The target is an anti-sigma factor antagonist from Streptomycetaceae, a member of a family that helps regulate bacterial transcription. The binder is a 64-residue minibinder that meets it mainly through two helices.

Target sequence: MDRGVVGTTGRDRLSVAVQQQGHCAIFTPAGELDHHTAELLREPMERSVDEGCTKLVVDCSKLEFCDSTGLNVLLGARLKAEAAGGGVHLAGLRPVVARVFEITGAEAVFTVHDTLAEALAG

Starting binder sequence: LSREQNEELYRILVRFVASAPPLLADLGRLIRETGDIGYVIYYDFISAAKPRAEEEIAAYEASQ

A model of the two together, with the target as the first chain:
Amino acid sequence: MDRGVVGTTGRDRLSVAVQQQGHCAIFTPAGELDHHTAELLREPMERSVDEGCTKLVVDCSKLEFCDSTGLNVLLGARLKAEAAGGGVHLAGLRPVVARVFEITGAEAVFTVHDTLAEALAG
Amino acid sequence: LSREQNEELYRILVRFVASAPPLLADLGRLIRETGDIGYVIYYDFISAAKPRAEEEIAAYEASQ
Repeated sequence: MDRGVVGTTGRDRLSVAVQQQGHCAIFTPAGELDHHTAELLREPMERSVDEGCTKLVVDCSKLEFCDSTGLNVLLGARLKAEAAGGGVHLAGLRPVVARVFEITGAEAVFTVHDTLAEALAG
Repeated sequence: LSREQNEELYRILVRFVASAPPLLADLGRLIRETGDIGYVIYYDFISAAKPRAEEEIAAYEASQ
């Protein structure tokens, strides 16, 4: 609950809400995911895997921007979660960011869902 | 995508490409220091993604 207030370290560029639902950890990045803000998402995702919660769901509905460092965070989390027997699911990518994922090849690498509910069910 | 969304896409791709060289340098160092195959996988992905983004940037600029 109080983890949602961390976003001010990036000067309003990224906040990450974290919650757990069943066997899933849910991360909701809001704003811009880049080399200045990457650790705000990387650290909690890696910690969740280390603590045994290996199905990671990223609600991307508030994600406005993602650069190569941002994709690297998601890829690193995917590889770590899969090594522990789980995986990374993305949900609700906005059209412009979805196009970035398509162009860069990230769409083929991740399990992408239209909605958070679908990601949680999968 | 709308014209406004295509401009936003272009700006994101430009920043994506700009962020890749320092990331690749860091990944290269980590590969040398640790030998961890995970960093090789990240490196290869970003290396392949960069020219795809550059191609799209060039296409957008040619259309302006």

The site on the target is largely helical, with Ser68, Leu71, Asn72, Leu75 and Leu79 in one stretch and Val96, Arg99, Val100, Ile103 and Thr104 in another. Neighbouring loops add Phe65 and the acidic Glu32, Asp34 and Asp67. All structures and outcomes here are computed predictions, not measurements. Every substitution is in the binder, and each candidate is built on the running best, initially the starting design.

## Candidate 1: Pro21Ile

The Pro21Ile variant should bind the target far less tightly than the running best. Pro21, in the binder's first helix, has no persistent contact with the target, yet with isoleucine the complex cannot be modelled reliably. The contacts do not explain this, though proline may set a local backbone shape that the interface needs.

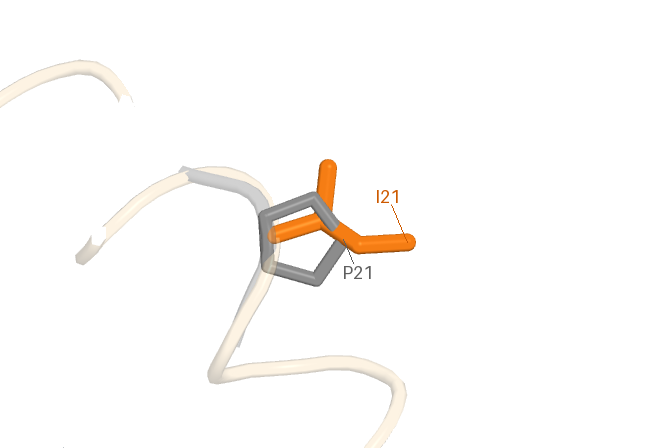
Pro21Ile laid onto the earlier pose, with the old side chain gray and the new one orange; target residues, blue in close-ups, are too distant to appear. Here and below, any dashes link polar atoms that lie close in one sampled model; a bond that most other predictions lack is treated as absent in the text.

## Candidate 2: Glu56Gln

Predicted binding under Glu56Gln is essentially preserved. Glu56, in the binder's second helix, forms a salt bridge with target Arg99 and rests against Ile103. Glutamine gives up the charge pair but keeps the packing, which suggests the salt bridge contributes little. With no clear gain, the substitution is not kept.

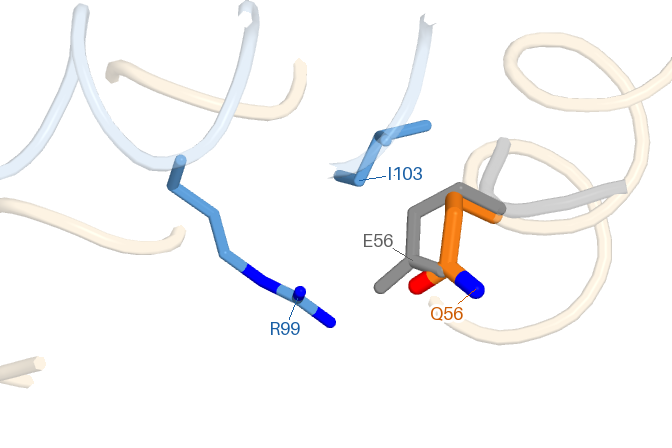
Glu56Gln beside target Arg99 and Ile103.

## Candidate 3: Gln5Ile, Ala49Ser and Glu56Trp

Judged against the running best, Gln5Ile, Ala49Ser and Glu56Trp together confer diminished predicted binding. Ile5 only grazes target Val96, where glutamine packs properly. Ser49 keeps alanine's contact with target Thr104 and adds a hydrogen bond to its backbone, while Trp56 stays on target Ile103 without the salt bridge to Arg99. Among other small shifts, binder Leu1 leaves target Pro95. The new hydrogen bond evidently does not offset the cost, which cannot be assigned to one substitution.

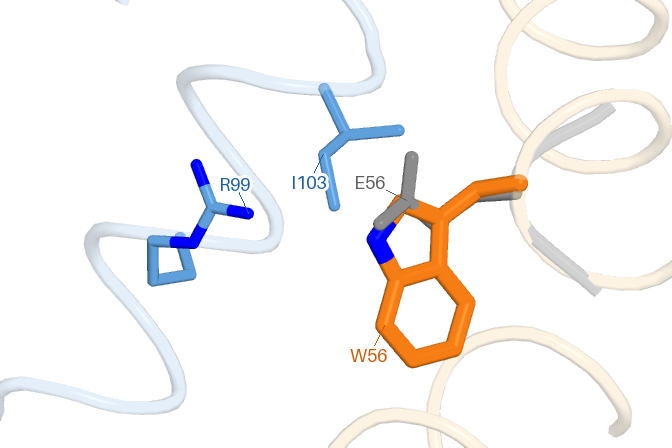
Glu56Trp with target Arg99 and Ile103.

## Candidate 4: Ser19Glu

The Ser19Glu variant is expected to bind less tightly than the running best. Binder Ser19 lies against target Asp67 and is hydrogen bonded to target Ser68 through both backbone and side-chain atoms. Glutamate retains only part of that network and brings a negative charge close to Asp67. Binder Arg15 also trades target Glu32 for Asp67. Repulsion and lost hydrogen bonding probably both contribute.

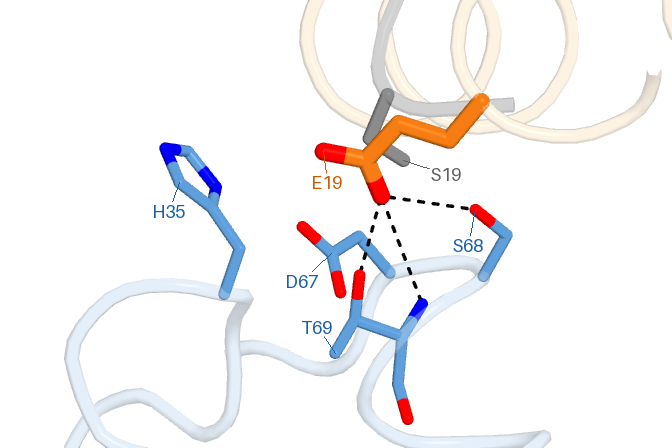
Ser19Glu among target His35, Asp67, Ser68 and Thr69.

## Candidate 5: Ser19His

Modelled binding under Ser19His is severely impaired. Histidine merely brushes target His35, Asp67 and Ser68. The serine's hydrogen bonds disappear, as does the one from the backbone of binder Ala20 to target Ser68. Since both an acidic and a mostly neutral replacement do badly, I infer that this position needs serine's small size and close hydrogen-bonding geometry.

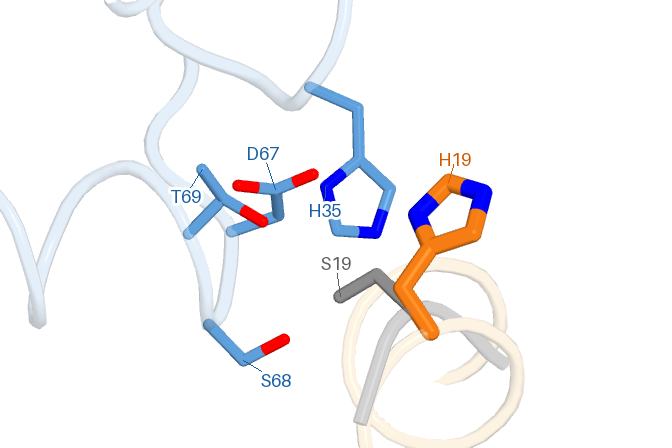
Ser19His among target His35, Asp67, Ser68 and Thr69.

## Candidate 6: Gln5Leu

Compared with the running best, Gln5Leu gives weaker predicted binding. Leucine makes only glancing contact with target Val96, the glutamine's packing partner. Binder Ile12 picks up Val96, and binder Leu1 loses target Pro95. The same shifts accompany Gln5Ile in candidate 3, so branched hydrophobic side chains seem to fit here less well than glutamine, even beside a valine.

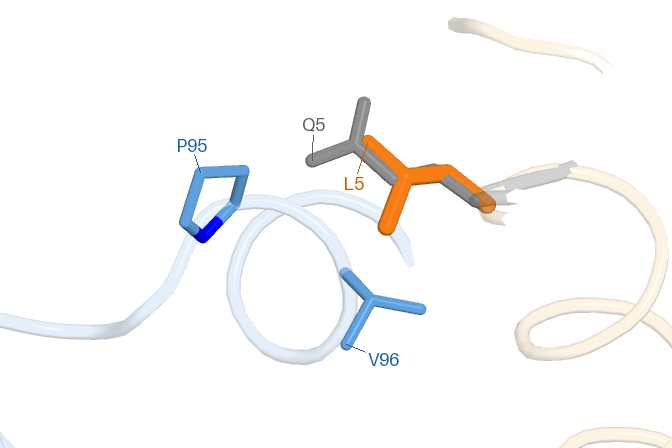
Gln5Leu next to target Pro95 and Val96.

## Candidate 7: Arg52Leu

The Arg52Leu variant is predicted to bind much less tightly than the running best. Binder Arg52 lies along target Ile103 and hydrogen bonds to the backbone of Thr104. With leucine, no dependable binding mode emerges. Leucine is shorter and its side chain cannot donate a hydrogen bond, so reaching the backbone at the end of this target helix probably matters.

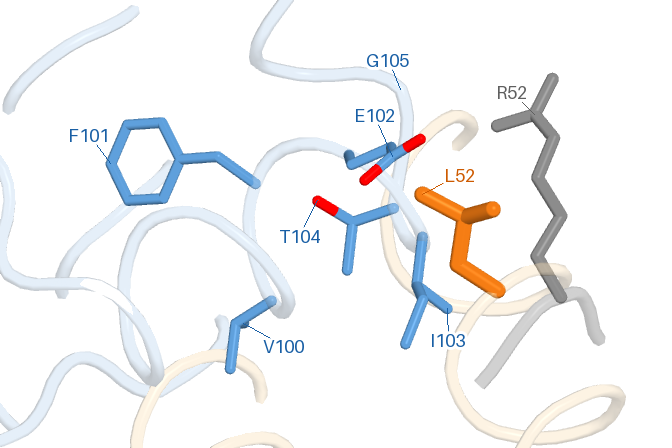
Arg52Leu laid onto the earlier pose, with target residues Val100 through Gly105.

## Candidate 8: Asp36Glu, Tyr42Phe and Phe45His

With Asp36Glu, Tyr42Phe and Phe45His, computed binding is improved. Binder position 36 sits in a loop and has no lasting target contact in either form. Phe42 covers target Leu75, Gly76 and Leu79 just as tyrosine does. His45 keeps phenylalanine's contacts with target Leu75, Gly105 and Val109, gives up Leu71 and Ala106, and gains a hydrogen bond to the Thr104 backbone. Binder Ile46 now reaches target Leu71.

The histidine's hydrogen bond is an attractive explanation, but no variant isolates it. All three substitutions go forward in the new running best.

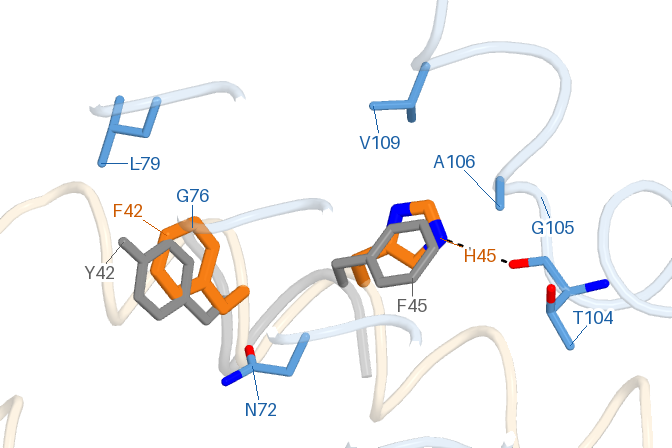
Phe45His and Tyr42Phe, with target residues including Gly76, Leu79, Thr104, Gly105 and Val109.

## Candidate 9: Leu1Phe, Phe42Lys and Arg52Gly

Against the new running best, Leu1Phe, Phe42Lys and Arg52Gly confer greatly diminished predicted binding. The variant cannot be placed with confidence, so only the old contacts offer clues. Binder Leu1 sits on target Pro95 and Arg99, Phe42 covers the patch around target Leu75, and Arg52 now hydrogen bonds to the backbone of target Glu102 and Ile103. Given candidate 7, losing the arginine could be enough, although the other changes may add to the damage.

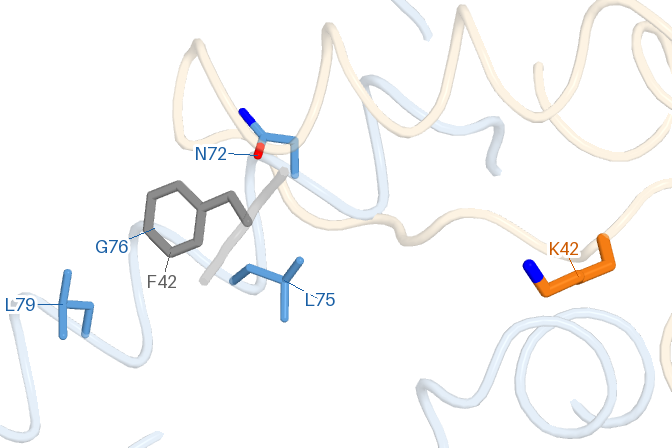
Phe42Lys laid onto the earlier pose, with target Asn72, Leu75, Gly76 and Leu79.

## Candidate 10: Leu1Ile, Leu23Tyr and Glu56Asp

The variant with Leu1Ile, Leu23Tyr and Glu56Asp is expected to bind far less tightly than the running best. Tyr23 keeps leucine's contacts with target Ser68 and Asn72 and adds a hydrogen bond to the latter. However, Ile1 lets go of target Pro95 and Arg99, and the shorter Asp56 loses target Ile103 and scarcely reaches Arg99.

The whole binder shifts, gaining contacts at target Leu75 and Leu79 while its Leu9 comes off target Val100 and Ile103. That lost hydrophobic packing may be the main cost, whichever substitution causes it.

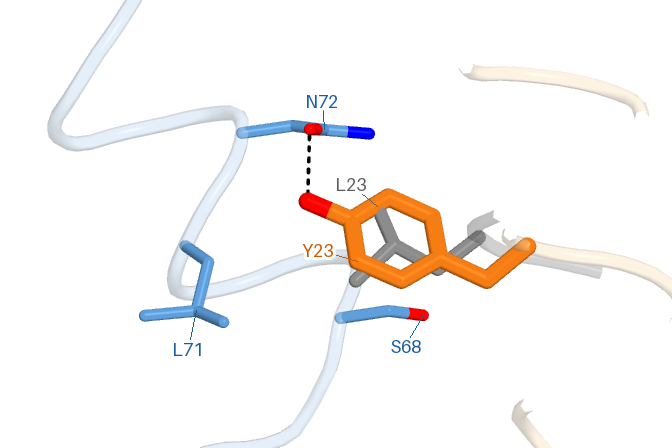
Leu23Tyr with target Ser68, Leu71 and Asn72, the old binder laid onto the new pose.

## Candidate 11: Leu1Phe, Glu8Ser and Ile46Glu

Predicted binding under Leu1Phe, Glu8Ser and Ile46Glu is badly impaired, and the model settles on no trustworthy arrangement. In the running best, Leu1 meets target Pro95 and Arg99, Glu8 leans on target Val96, and Ile46 contacts target Ser68 and Leu71. Burying a carboxylate against Leu71 is my first suspect, but the three effects cannot be separated.

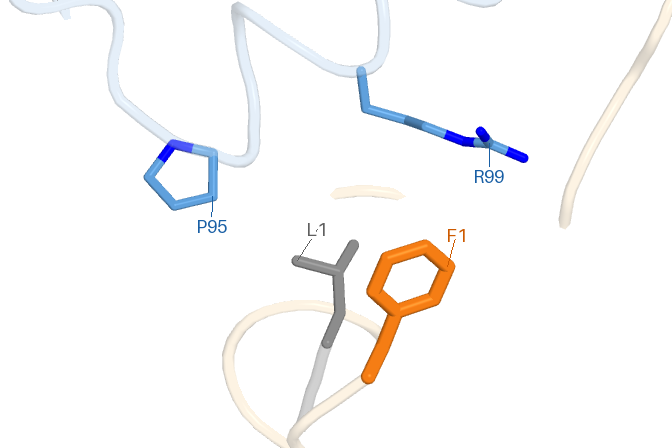
Leu1Phe beside target Pro95 and Arg99.

## Candidate 12: Leu9Lys, Phe16Tyr and Ala53Leu

Relative to the running best, Leu9Lys, Phe16Tyr and Ala53Leu sharply reduce modelled binding, leaving the bound geometry uncertain. Binder Leu9 normally nestles among target Val96, Arg99, Val100 and Ile103, and binder Phe16 among target Asp67, Ser68, Leu71 and Thr104. Adding a charge and a hydroxyl in such enclosed places probably carries a desolvation cost. Ala53 only skims target Ile103, and whether leucine fits there is unresolved.

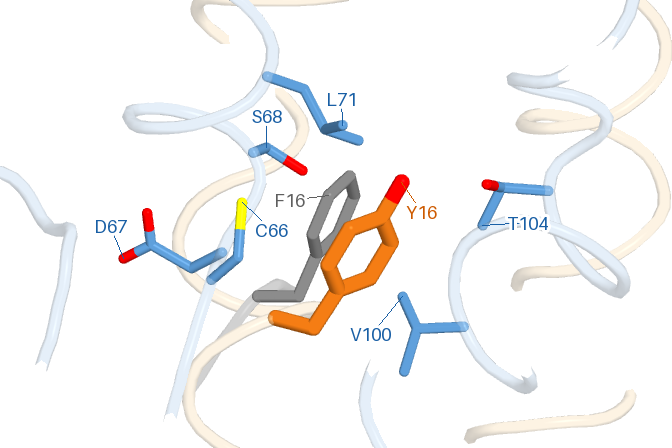
Phe16Tyr with target Cys66, Asp67, Ser68, Leu71, Val100 and Thr104.

## Candidate 13: Leu9Gln

The Leu9Gln variant is predicted to bind far less tightly than the running best. This time the leucine facing target Val96, Arg99, Val100 and Ile103 changes alone, and again there is no convincing complex. Glutamine is roughly leucine's size, so polarity is the likely problem on this greasy surface. That reading also fits the lysine in candidate 12.

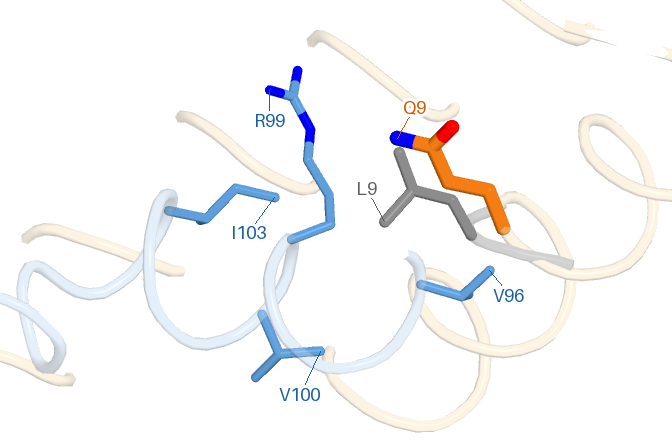
Leu9Gln among target Val96, Arg99, Val100 and Ile103.

## Candidate 14: Arg15Gln, Phe16Arg and Ala20Gly

Computed binding under Arg15Gln, Phe16Arg and Ala20Gly is heavily impaired, with no reliable structure to inspect. Binder Arg15 lies on target Phe65 and forms salt bridges with Glu32 and Asp34, despite the target's nearby Arg13. Glutamine cannot supply that charge. Phe16Arg puts a charge where the ring meets target Leu71, and Ala20Gly may loosen the backbone that hydrogen bonds to target Ser68. Any of these could be responsible.

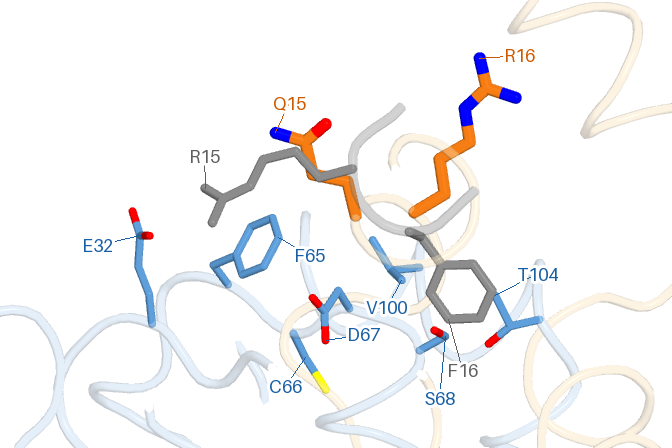
Arg15Gln and Phe16Arg laid onto the earlier pose, with target residues including Glu32, Phe65, Asp67, Ser68 and Thr104.

## Candidate 15: Ala49Lys

Judged against the running best, Ala49Lys confers much weaker predicted binding. The methyl group of binder Ala49 sits directly against target Thr104, and with lysine the binder has no well-defined placement. Serine is accommodated here in candidate 3, so the space probably admits a small residue but not a long, charged one.

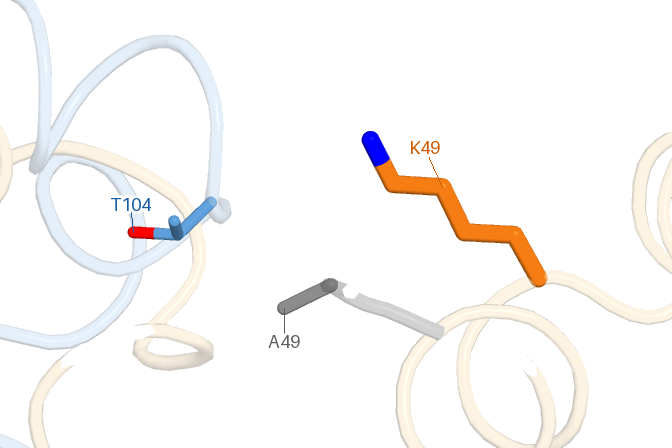
Ala49Lys laid onto the earlier pose, beside target Thr104.

## Candidate 16: Phe42Gln

The Phe42Gln variant is expected to bind more tightly than the running best. Phenylalanine lies across target Leu75, Gly76 and Leu79. Glutamine keeps only Leu79 of these, but settles against target Asn72 and hydrogen bonds to both its side chain and its backbone. Binder Ile41 also comes onto target Leu79.

An amide can both donate and accept hydrogen bonds, which seems to suit the asparagine and outweigh the lost aromatic packing. The lysine in candidate 9 says little about polarity here, since that variant also lacks binder Arg52. Phe42Gln is carried forward.

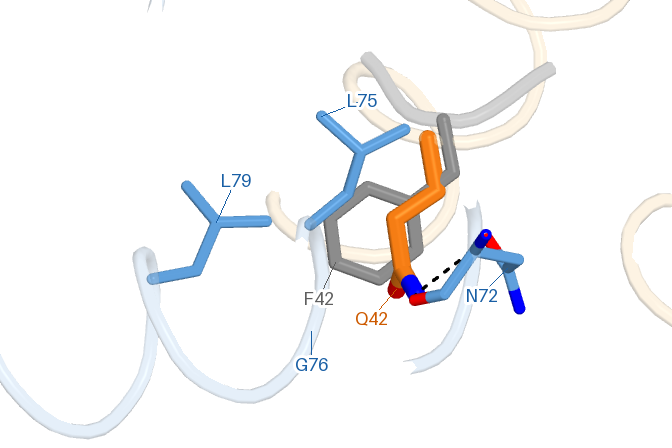
Phe42Gln with target Asn72, Leu75, Gly76 and Leu79.

## Candidate 17: Ile12Val

Predicted binding under Ile12Val is about unchanged. Valine keeps isoleucine's contacts with target Phe65 and Val100, suggesting that the extra carbon is dispensable. Binder Ile46 loses contact with target Ser68 at no evident cost. The running best retains Ile12.

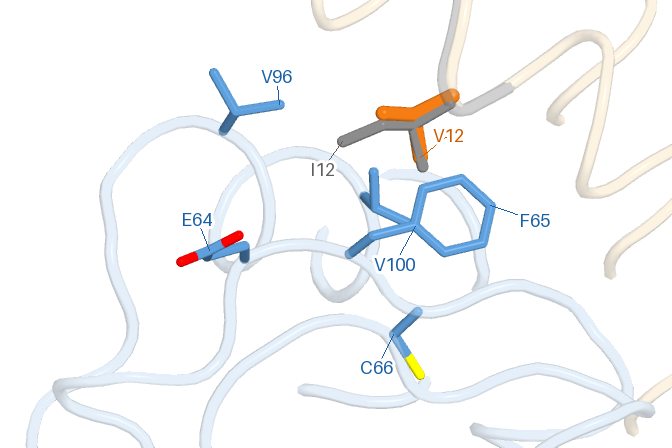
Ile12Val with target Glu64, Phe65, Cys66, Val96 and Val100.

## What the target wants

The best design overall is candidate 16, which differs from the start by Asp36Glu, Tyr42Gln and Phe45His. It is predicted to bind far better than the starting design, and its interface is modelled with confidence.

Final binder sequence: LSREQNEELYRILVRFVASAPPLLADLGRLIRETGEIGYVIQYDHISAAKPRAEEEIAAYEASQ

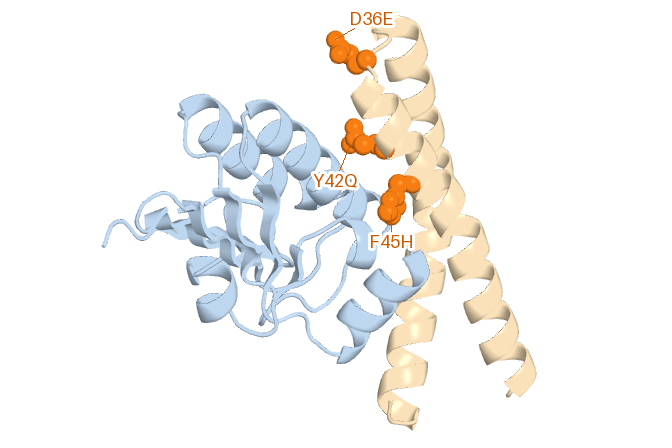
The final complex, with the target pale blue, the binder pale orange and the side chains that differ from the start as orange spheres.

On the binder's first helix, the predictions favor a hydrophobic face formed by Leu9, Ile12, Leu13 and Phe16, set against the target surface around Val100 and Ile103. The evidence is clearest for Leu9, and position 12 accepts valine. They also favor a small serine at 19 to hydrogen bond with target Ser68, along with glutamine at 5 and proline at 21. Binder Arg15 complements target Glu32 and Asp34, though it is never tested alone.

On the second helix, they favor side chains that combine packing with hydrogen bonding: Gln42 to target Asn72, Arg52 to the target backbone around Ile103 and, less certainly, His45 to the backbone of target Thr104. Binder position 49 appears best kept small and 46 probably hydrophobic, while 56 takes glutamate or glutamine.

The predictions argue against polar residues at binder position 9, bulky or acidic ones at 19, branched hydrophobic ones at 5, a long charged one at 49, and the removal of Pro21 or Arg52.